Side-chain changes in a minibinder against a bacterial DUF5615 protein

The target is a bacterial DUF5615 domain-containing protein, or possibly one domain of it. Its binding site consists of a strand rich in arginine, the C-terminal loop that follows, and nearby glutamates. The structures and binding outcomes here all come from computation, with no experimental measurement behind them.

Target sequence: MHFLLDANMPRSAAGAVRAAGHECTHLRDTPLADASDAEIAEHARAGRLALMTRDFDFADERAYPPEEHAGIAVFWLPETAGADLVVQLVAAFMRENTCIAALPGRLAIVEFGRIRLRPKPAEWS

Starting binder, 63 residues: MLERLLRRLRRKGYKVHFYQNAEGNYILIIIDDDPPDGRPTADIYRLPTIAQVEAAAREWLAR

Here is the predicted structure of the unmutated complex.
């Protein structure tokens, strides 16, 4: 998969994504470094990029219907969490192979020890 | 204790899966096919101890 890191994500998180065997682009390394949330989401949707962000505005399923996207992962950490903790959570998420495989078309809310998927995969019973 | 908590979750209408993976962590999956907003959800926990699994199950029962 190809992941897009929002500007609120540390650049070093790209290393964790690539170590798991996926492509990763950081928003600040694109012409969209200062784009609005709507422009970022549209770029990700059109490019089939799975968006990684700390901004819960992207968890608004009315504004960003998950079914239209290649995946939206919102990382839930305290505002004071440093880059190292964010990278650790991204690395933990990338090890959840079943969740990663299910991510296209879904919103994932990610925290240590817990991932919520919306909608659930239809084949999960 | 855990079996009783999981049975209670199922009686509330949740689908529940529980097992230990090859690394020794406990996997708890709770599926709500009919939440209030109409969007089916799956919660996947990976936890190192039974006590933590029980705590997660109790949080769900309190909802």
């Amino acid at each position: 998969m190809h992941f897009l890191l929002d500007a609120n994500m540390p650049r070093s998180a790209a290393g964790a994504v690539r170590a798991a065997g996926h492509e990763c682009t950081h928003l600040r390394d694109t012409p969209l470094a200062d784009a609005s949330d709507a422009e970022i989401a549209e770029h990700a949707r059109a490019g089939r990029l799975a968006l990684m962000t700390r901004d819960f505005d992207f968890a608004d399923e009315r504004a960003y219907p998950p079914e239209e996207h290649a995946g939206i992962a919102v990382f839930w950490l305290p505002e004071t969490a440093g880059a190292d903790l964010v990278v650790q959570l991204v690395a933990a998420f990338m090890r959840e192979n079943t969740c990663i495989a299910a991510l296209p078309g879904r919103l994932a809310i990610v925290e240590f020890g817990r991932i919520r998927l919306r909608p659930k995969p239809a084949e999960w019973s | 204790m855990l079996e009783r908590l999981l049975r209670r979750l199922r009686r509330k209408g949740y689908k529940v899966h529980f097992y230990q993976n090859a690394e020794g962590n406990y996997i708890l999956i709770i599926i709500d096919d009919d939440p209030p907003d109409g969007r089916p959800t799956a919660d996947i926990y990976r936890l190192p101890t039974i006590a933590q699994v029980e705590a997660a199950a109790r949080e769900w029962l309190a909802r």

The binder's third strand paired with the target's Arg114–Arg118 strand. The loop before it reached the target's Glu61, Glu67, Arg118 and Lys120, while the first two binder strands met the target's tail at Trp124 and Ser125. A script chose the changes, all in the binder. Each mutant was built on the running best, initially the starting design, and compared with it.

The first mutant, Arg39→Lys/Arg46→Glu, was predicted to bind much more weakly. In the binder's loop, Lys39 kept the salt bridges to the target's Glu61 and Glu67 but lost arginine's packing against Glu61 and Arg118. On the third strand, Glu46 replaced a salt bridge to the target's Glu96 with a like-charge pairing. Either could have been costly.

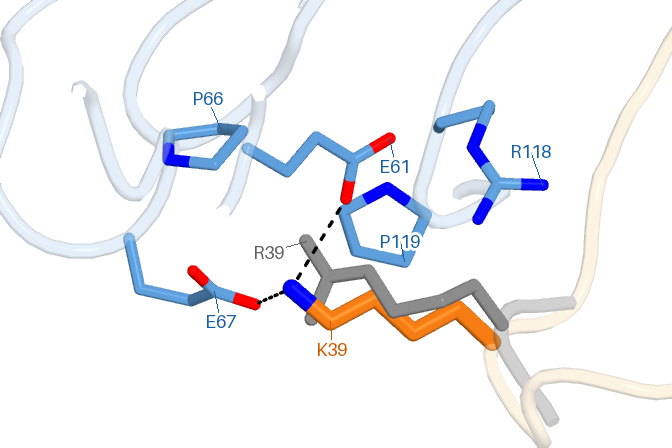
Arg39→Lys near the target's Glu61, Glu67 and Arg118, with the old side chain gray, the new one orange and target residues blue. Throughout, dashed lines are the polar contacts of just the one model drawn; the text follows the consensus of the predictions, so the two can differ.

With Ile31→Val/Thr41→Ser, computed binding went down. On the second strand, Val31 still touched the target's Lys120 and Trp124 but no longer reached Ser125, and the binder's His17 lost its hydrogen bond there. Ser41 stayed against the target's Arg118 and added Arg116. A looser hold on the tail may explain the decline, though neither change was tried alone.

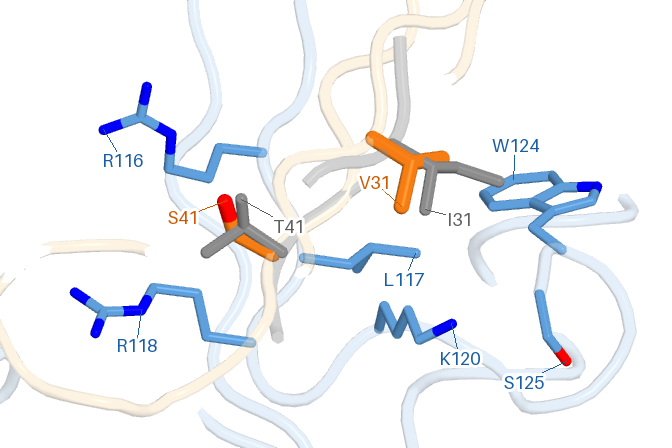
Ile31→Val/Thr41→Ser with the target's Arg116, Arg118, Lys120, Trp124 and Ser125.

Asp33→Glu/Arg46→Asn was predicted to improve binding. Glu33, in a loop, rested against the target's Lys120 where aspartate had formed a salt bridge. Asn46 exchanged the salt bridge with the target's Glu96 for a hydrogen bond and kept its backbone bond to Gly113, which the binder's Leu47 now touched too. Perhaps a compact, neutral side chain let this end of the strand settle closer, but the credit cannot be divided. Both changes went into the running best.

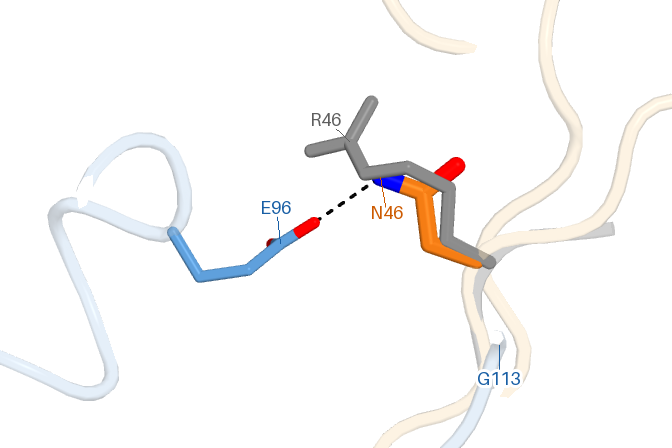
Arg46→Asn beside the target's Glu96 and Gly113.

His17→Leu, on the first strand, was computed to be unfavorable. Histidine had made a hydrogen bond to the backbone of the target's Ser125, which a leucine side chain cannot do. Leu17 found no lasting contact, and the binder's Ile31 also slipped off Ser125, suggesting that histidine helped secure the tail.

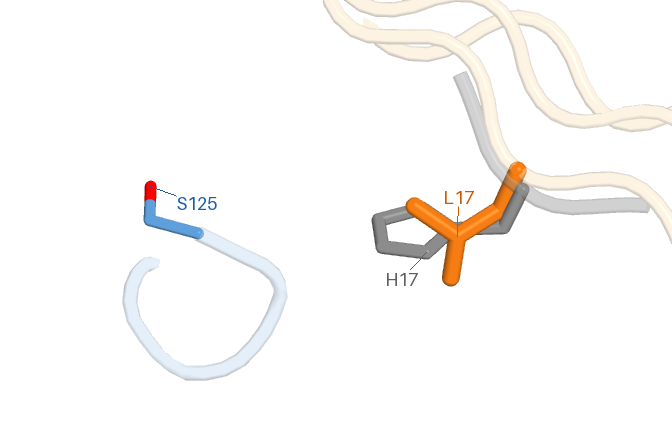
His17→Leu near the target's Ser125.

Computed binding fell sharply for Arg39→Lys/Pro40→Ile. This time Lys39 made no salt bridge to the target's Glu61 or Glu67, leaving only a like-charge approach to Arg118. Ile40 kept proline's backbone hydrogen bond and packing with the target's Lys120, but contacts with Ser125 disappeared. Lysine lacks arginine's broad, flat hydrogen-bonding group, and removing proline may also have loosened the loop.

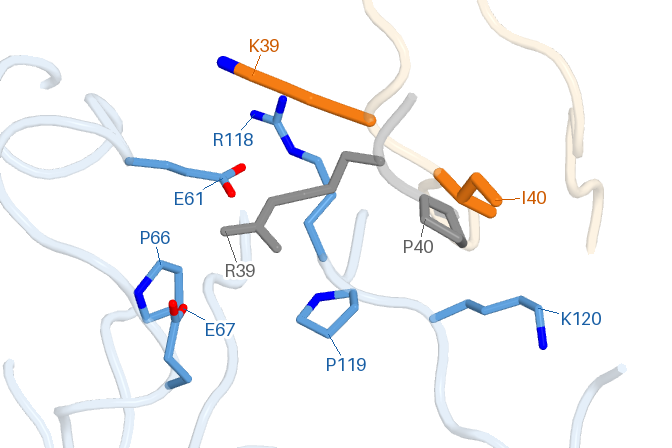
Arg39→Lys/Pro40→Ile among the target's Glu61, Glu67, Arg118 and Lys120.

The Asp43→Tyr mutant was predicted to bind more weakly. From the middle of the third strand, aspartate had formed salt bridges with the target's Arg114 and Arg116. Tyrosine lay against both, but ring packing apparently could not replace a negative charge between two positive ones.

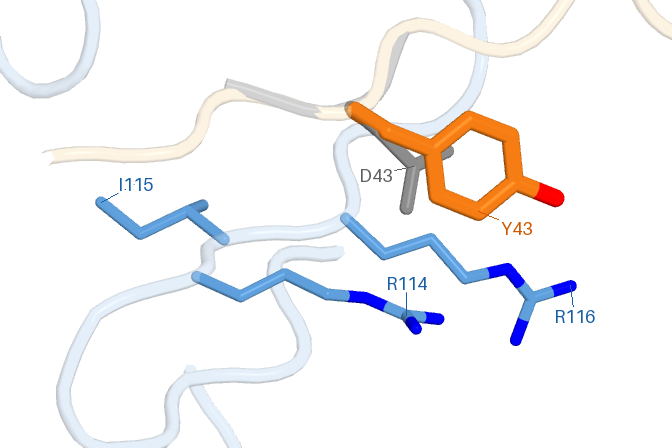
Asp43→Tyr with the target's Arg114, Ile115 and Arg116.

Arg63→Gln left predicted binding about the same. The binder's C-terminal arginine had been near the target's Arg114 and Arg116, and glutamine removed that like-charge pairing without forming a steady contact. Any repulsion was probably minor, and the running best kept arginine.

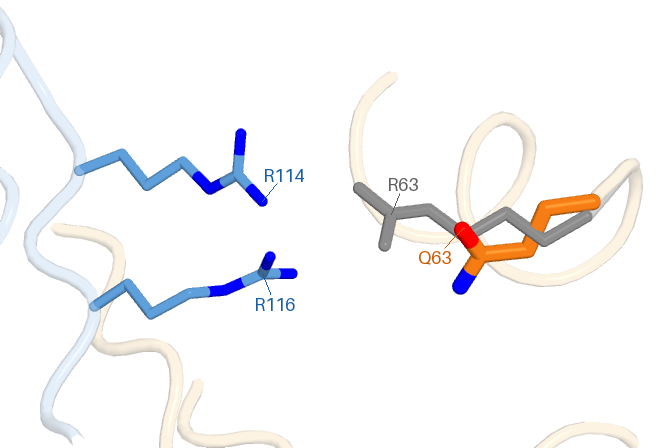
Arg63→Gln near the target's Arg114 and Arg116.

Ile44→Trp was predicted to bind more tightly. On the third strand, isoleucine had packed against the target's Cys99, Leu117 and Trp124. Tryptophan gave up Leu117 but added Glu96, Thr98 and Ile115, hydrogen-bonded to Glu96, and preserved the backbone bond to Ile115. The indole seems to suit a broad, largely nonpolar patch with an acidic rim.

Nearby, the binder's Thr41 gained a hydrogen bond to the target's Arg118 and its Ile29 reached Trp124, while its Tyr45 lost a hydrogen bond to Arg114. Trp44 was carried forward.

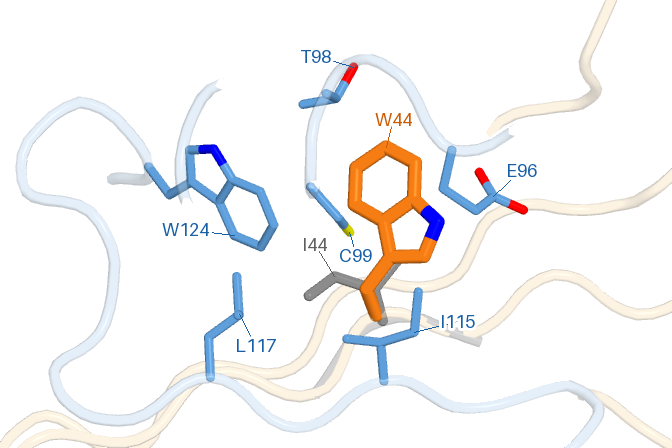
Ile44→Trp among the target's Glu96, Thr98, Cys99, Ile115, Leu117 and Trp124.

For Arg63→His, computed binding was essentially unchanged. Like glutamine, histidine ended the like-charge approach to the target's Arg116 and made no stable contact of its own. The chain end appeared to contribute little, and Arg63 stayed.

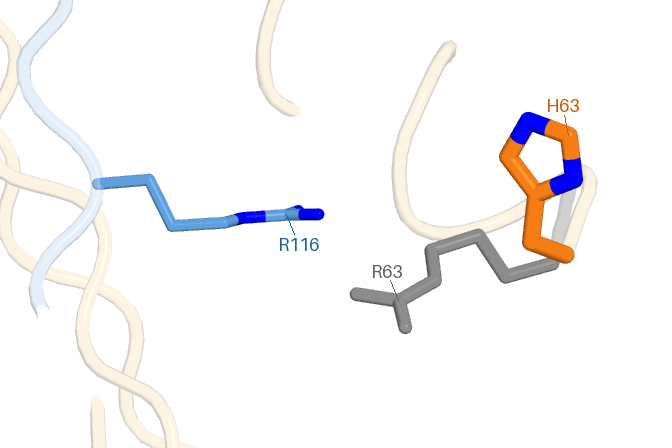
Arg63→His near the target's Arg116.

Arg39→Ser/Pro40→Phe was predicted to impair binding severely. The complex could not be modelled reliably, so the new contacts are unknown. Serine would be too short and uncharged to replace the salt bridges to the target's Glu61 and Glu67, while phenylalanine removed proline's backbone constraint beside the target's Lys120.

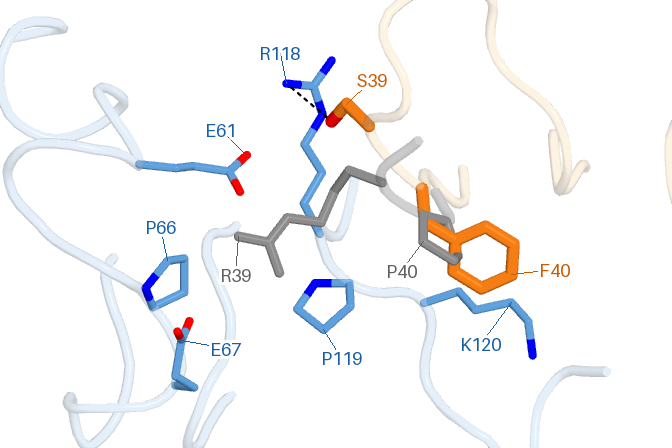
Arg39→Ser/Pro40→Phe with the target's Glu61, Glu67, Arg118 and Lys120.

Tyr45→Asn was computed to be strongly unfavorable. Both side chains touched the target's Arg114, and the binder's Glu59 even gained a salt bridge to it, so the contacts alone do not explain the drop. An aromatic ring offers arginine a broad face, and tyrosine favors strands more than asparagine does; either could have mattered.

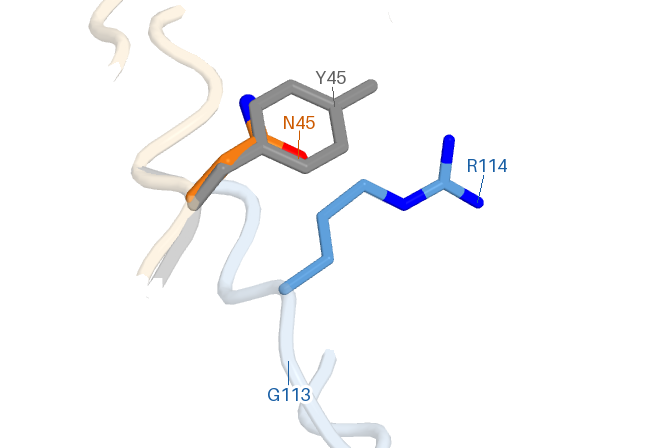
Tyr45→Asn beside the target's Gly113 and Arg114.

Computed binding went up with Glu23→Asp/Val53→Ala. Position 23 lies in a binder loop and position 53 in its second helix, and neither had a steady target contact before or after. The contacts leave this gain unexplained, although an effect on the binder's own fold is possible. Both changes joined the running best.

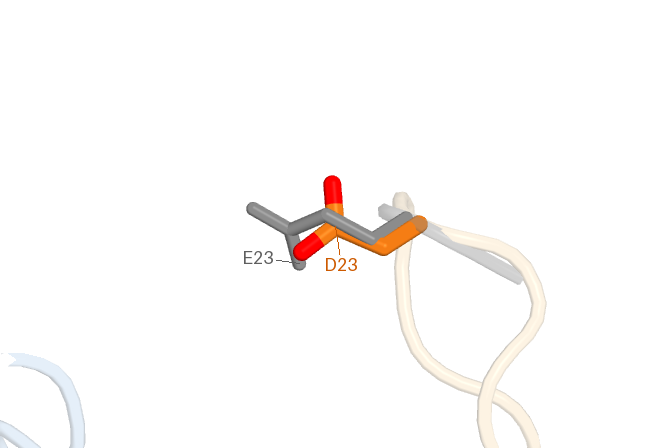
Glu23→Asp, with no target residue close enough to be drawn.

Ile31→Ala/Ala42→Glu was predicted to bind far more weakly, and no dependable binding arrangement emerged. Both original residues had packed against the target's Lys120 and Trp124, with Ala42 also pairing with the backbone of the target's Leu117. The changes plausibly stripped away nonpolar surface while pushing a charge into a close-fitting spot.

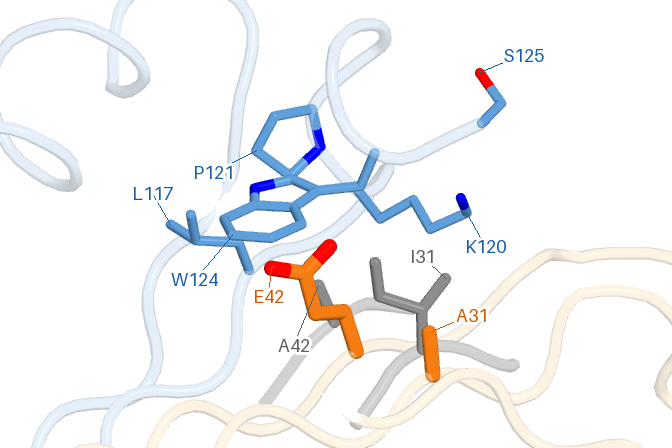
Ile31→Ala/Ala42→Glu with the target's Leu117, Lys120, Pro121 and Trp124.

Ala42→Leu/Leu47→Ile was predicted to impair binding. Leu42 kept alanine's contacts and added packing against the target's Leu117 and Pro121. Farther along the strand, Ile47 only grazed the target's Gly113, and the binder's Trp44 lost its packing on Glu96. The extra bulk at 42 or the branching at 47 may have shifted the strand.

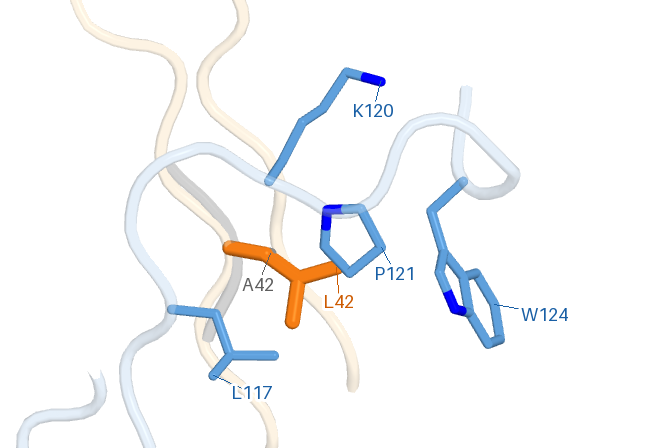
Ala42→Leu among the target's Leu117, Lys120, Pro121 and Trp124.

Arg39→Val/Ala42→Asp sent computed binding far down, leaving the binder's placement uncertain. Valine could not reproduce the salt bridges to the target's Glu61 and Glu67. Aspartate would put a charge where alanine's methyl had met the target's Trp124, and it is also a poor strand former. Their separate costs are unknown.

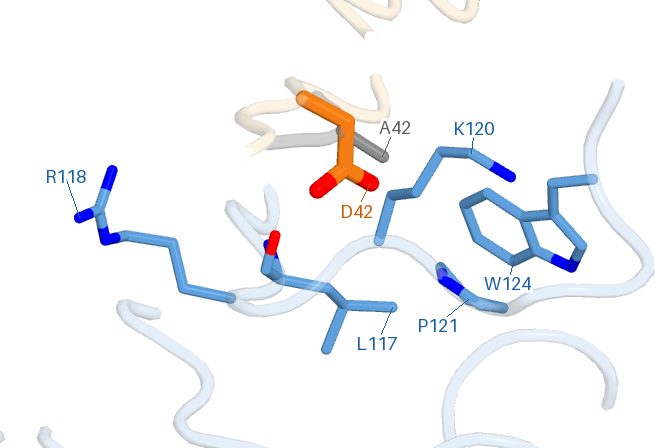
Ala42→Asp laid onto the earlier design's pose, with the target's Leu117, Lys120 and Trp124.

The Asp37→Glu mutant was predicted to bind more weakly. This binder loop residue had formed a salt bridge with the target's Arg118. Glutamate, despite having the same charge, made no steady contact, and the binder's Arg39 also moved off Arg118. One extra methylene apparently spoiled the geometry.

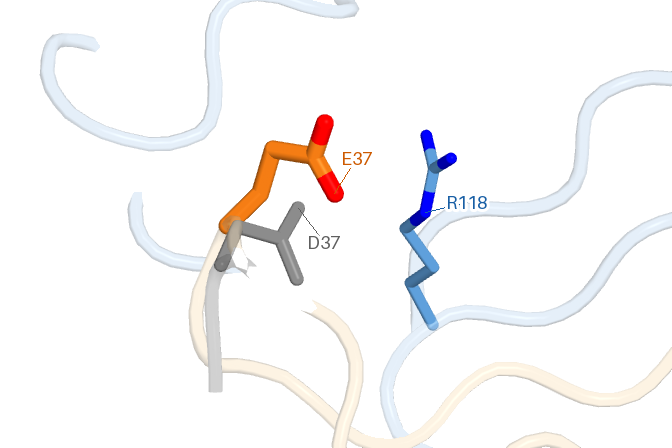
Asp37→Glu near the target's Arg118.

Pro40→Trp/Trp44→Asn was computed to be highly unfavorable and gave no trustworthy model of the complex. Asparagine could hardly cover the target surface from Glu96 and Cys99 to Trp124 as tryptophan had. A bulky ring in place of proline may also have disturbed the loop at the target's Lys120.

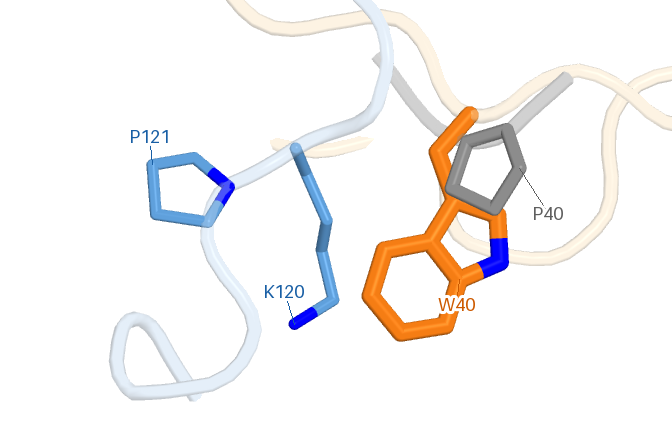
Pro40→Trp laid onto the earlier design's pose, beside the target's Lys120 and Pro121.

With Asp37→Tyr/Pro40→Arg, computed binding went down. Tyr37 lost the salt bridge to the target's Arg118 and found nothing in its place. Arg40 retained the backbone bond and packing with the target's Lys120, which gained a salt bridge from the binder's Glu33. Losing Asp37 could account for the decline, as it did with glutamate, but Arg40 may have contributed.

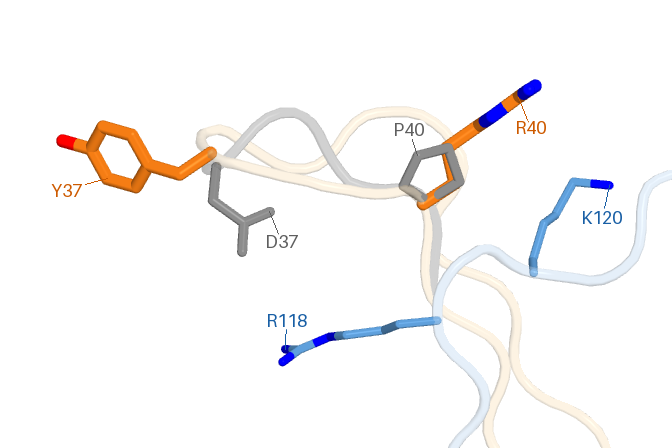
Asp37→Tyr/Pro40→Arg with the target's Arg118 and Lys120.

Ala42→Leu on its own was predicted to bind much more weakly. Leucine again kept the backbone bond to the target's Leu117 and added packing against Leu117 and Pro121. More contact did not mean a better fit, and crowding between the strand and the target's tail is a reasonable inference. The contacts do not show why the loss was smaller when Leu47→Ile accompanied it.

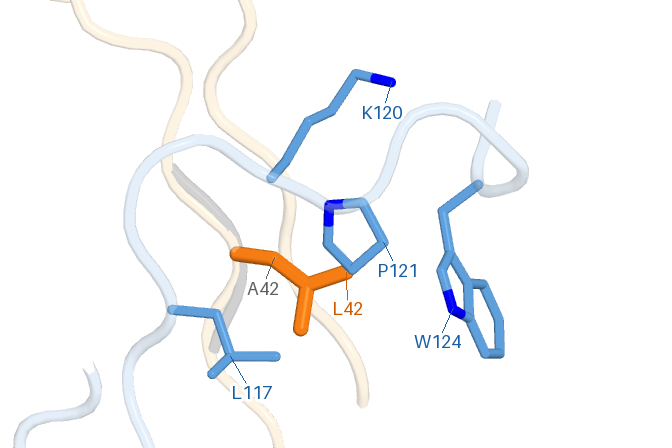
Ala42→Leu with the target's Leu117, Lys120, Pro121 and Trp124.

The best design overall carried Glu23→Asp/Asp33→Glu/Ile44→Trp/Arg46→Asn/Val53→Ala. It was predicted to bind far more tightly than the starting design, with a confidently modelled interface.

Final binder: MLERLLRRLRRKGYKVHFYQNADGNYILIIIDEDPPDGRPTADWYNLPTIAQAEAAAREWLAR

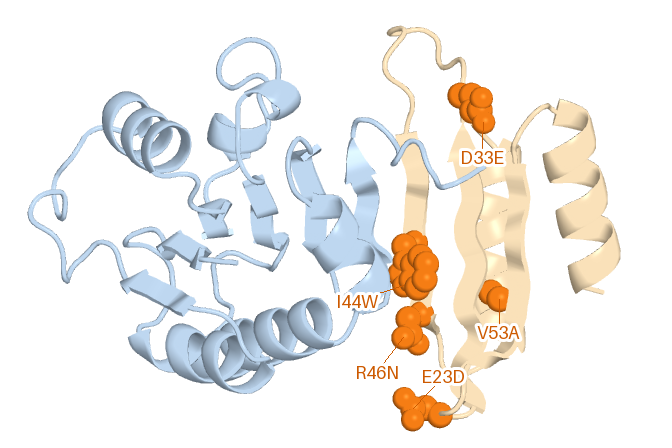
The whole final complex, with the target pale blue, the binder pale orange and the side chains that differ from the start as orange spheres.

For this target, the predictions favor a binder strand whose backbone pairs with the target's Gly113, Ile115 and Leu117. Along that strand they favor a small alanine at 42 beside the target's Trp124, aspartate at 43 for the target's Arg114 and Arg116, tryptophan at 44 across the patch around the target's Cys99, and tyrosine at 45 against the target's Arg114. Neutral Asn46 appears to suit the target's Glu96, although it was only tried together with Glu33.

In the binder's preceding loop, the predictions favor Asp37 for the target's Arg118 and Arg39 for its Glu61 and Glu67. Every mutant replacing the binder's Arg39 or Pro40 fared worse, though always with a second change present. At the target's tail, they favor a hydrogen bond from the binder's His17 and, less certainly, a full-sized isoleucine at binder position 31.

The clearest things to avoid in the binder are bulk at 42, loss of the charge at 43, asparagine in place of the ring at 45, and even a slightly longer acid at 37. Acidic residues at 42 or 46 are also suspect, while the choice at 63 made little predicted difference.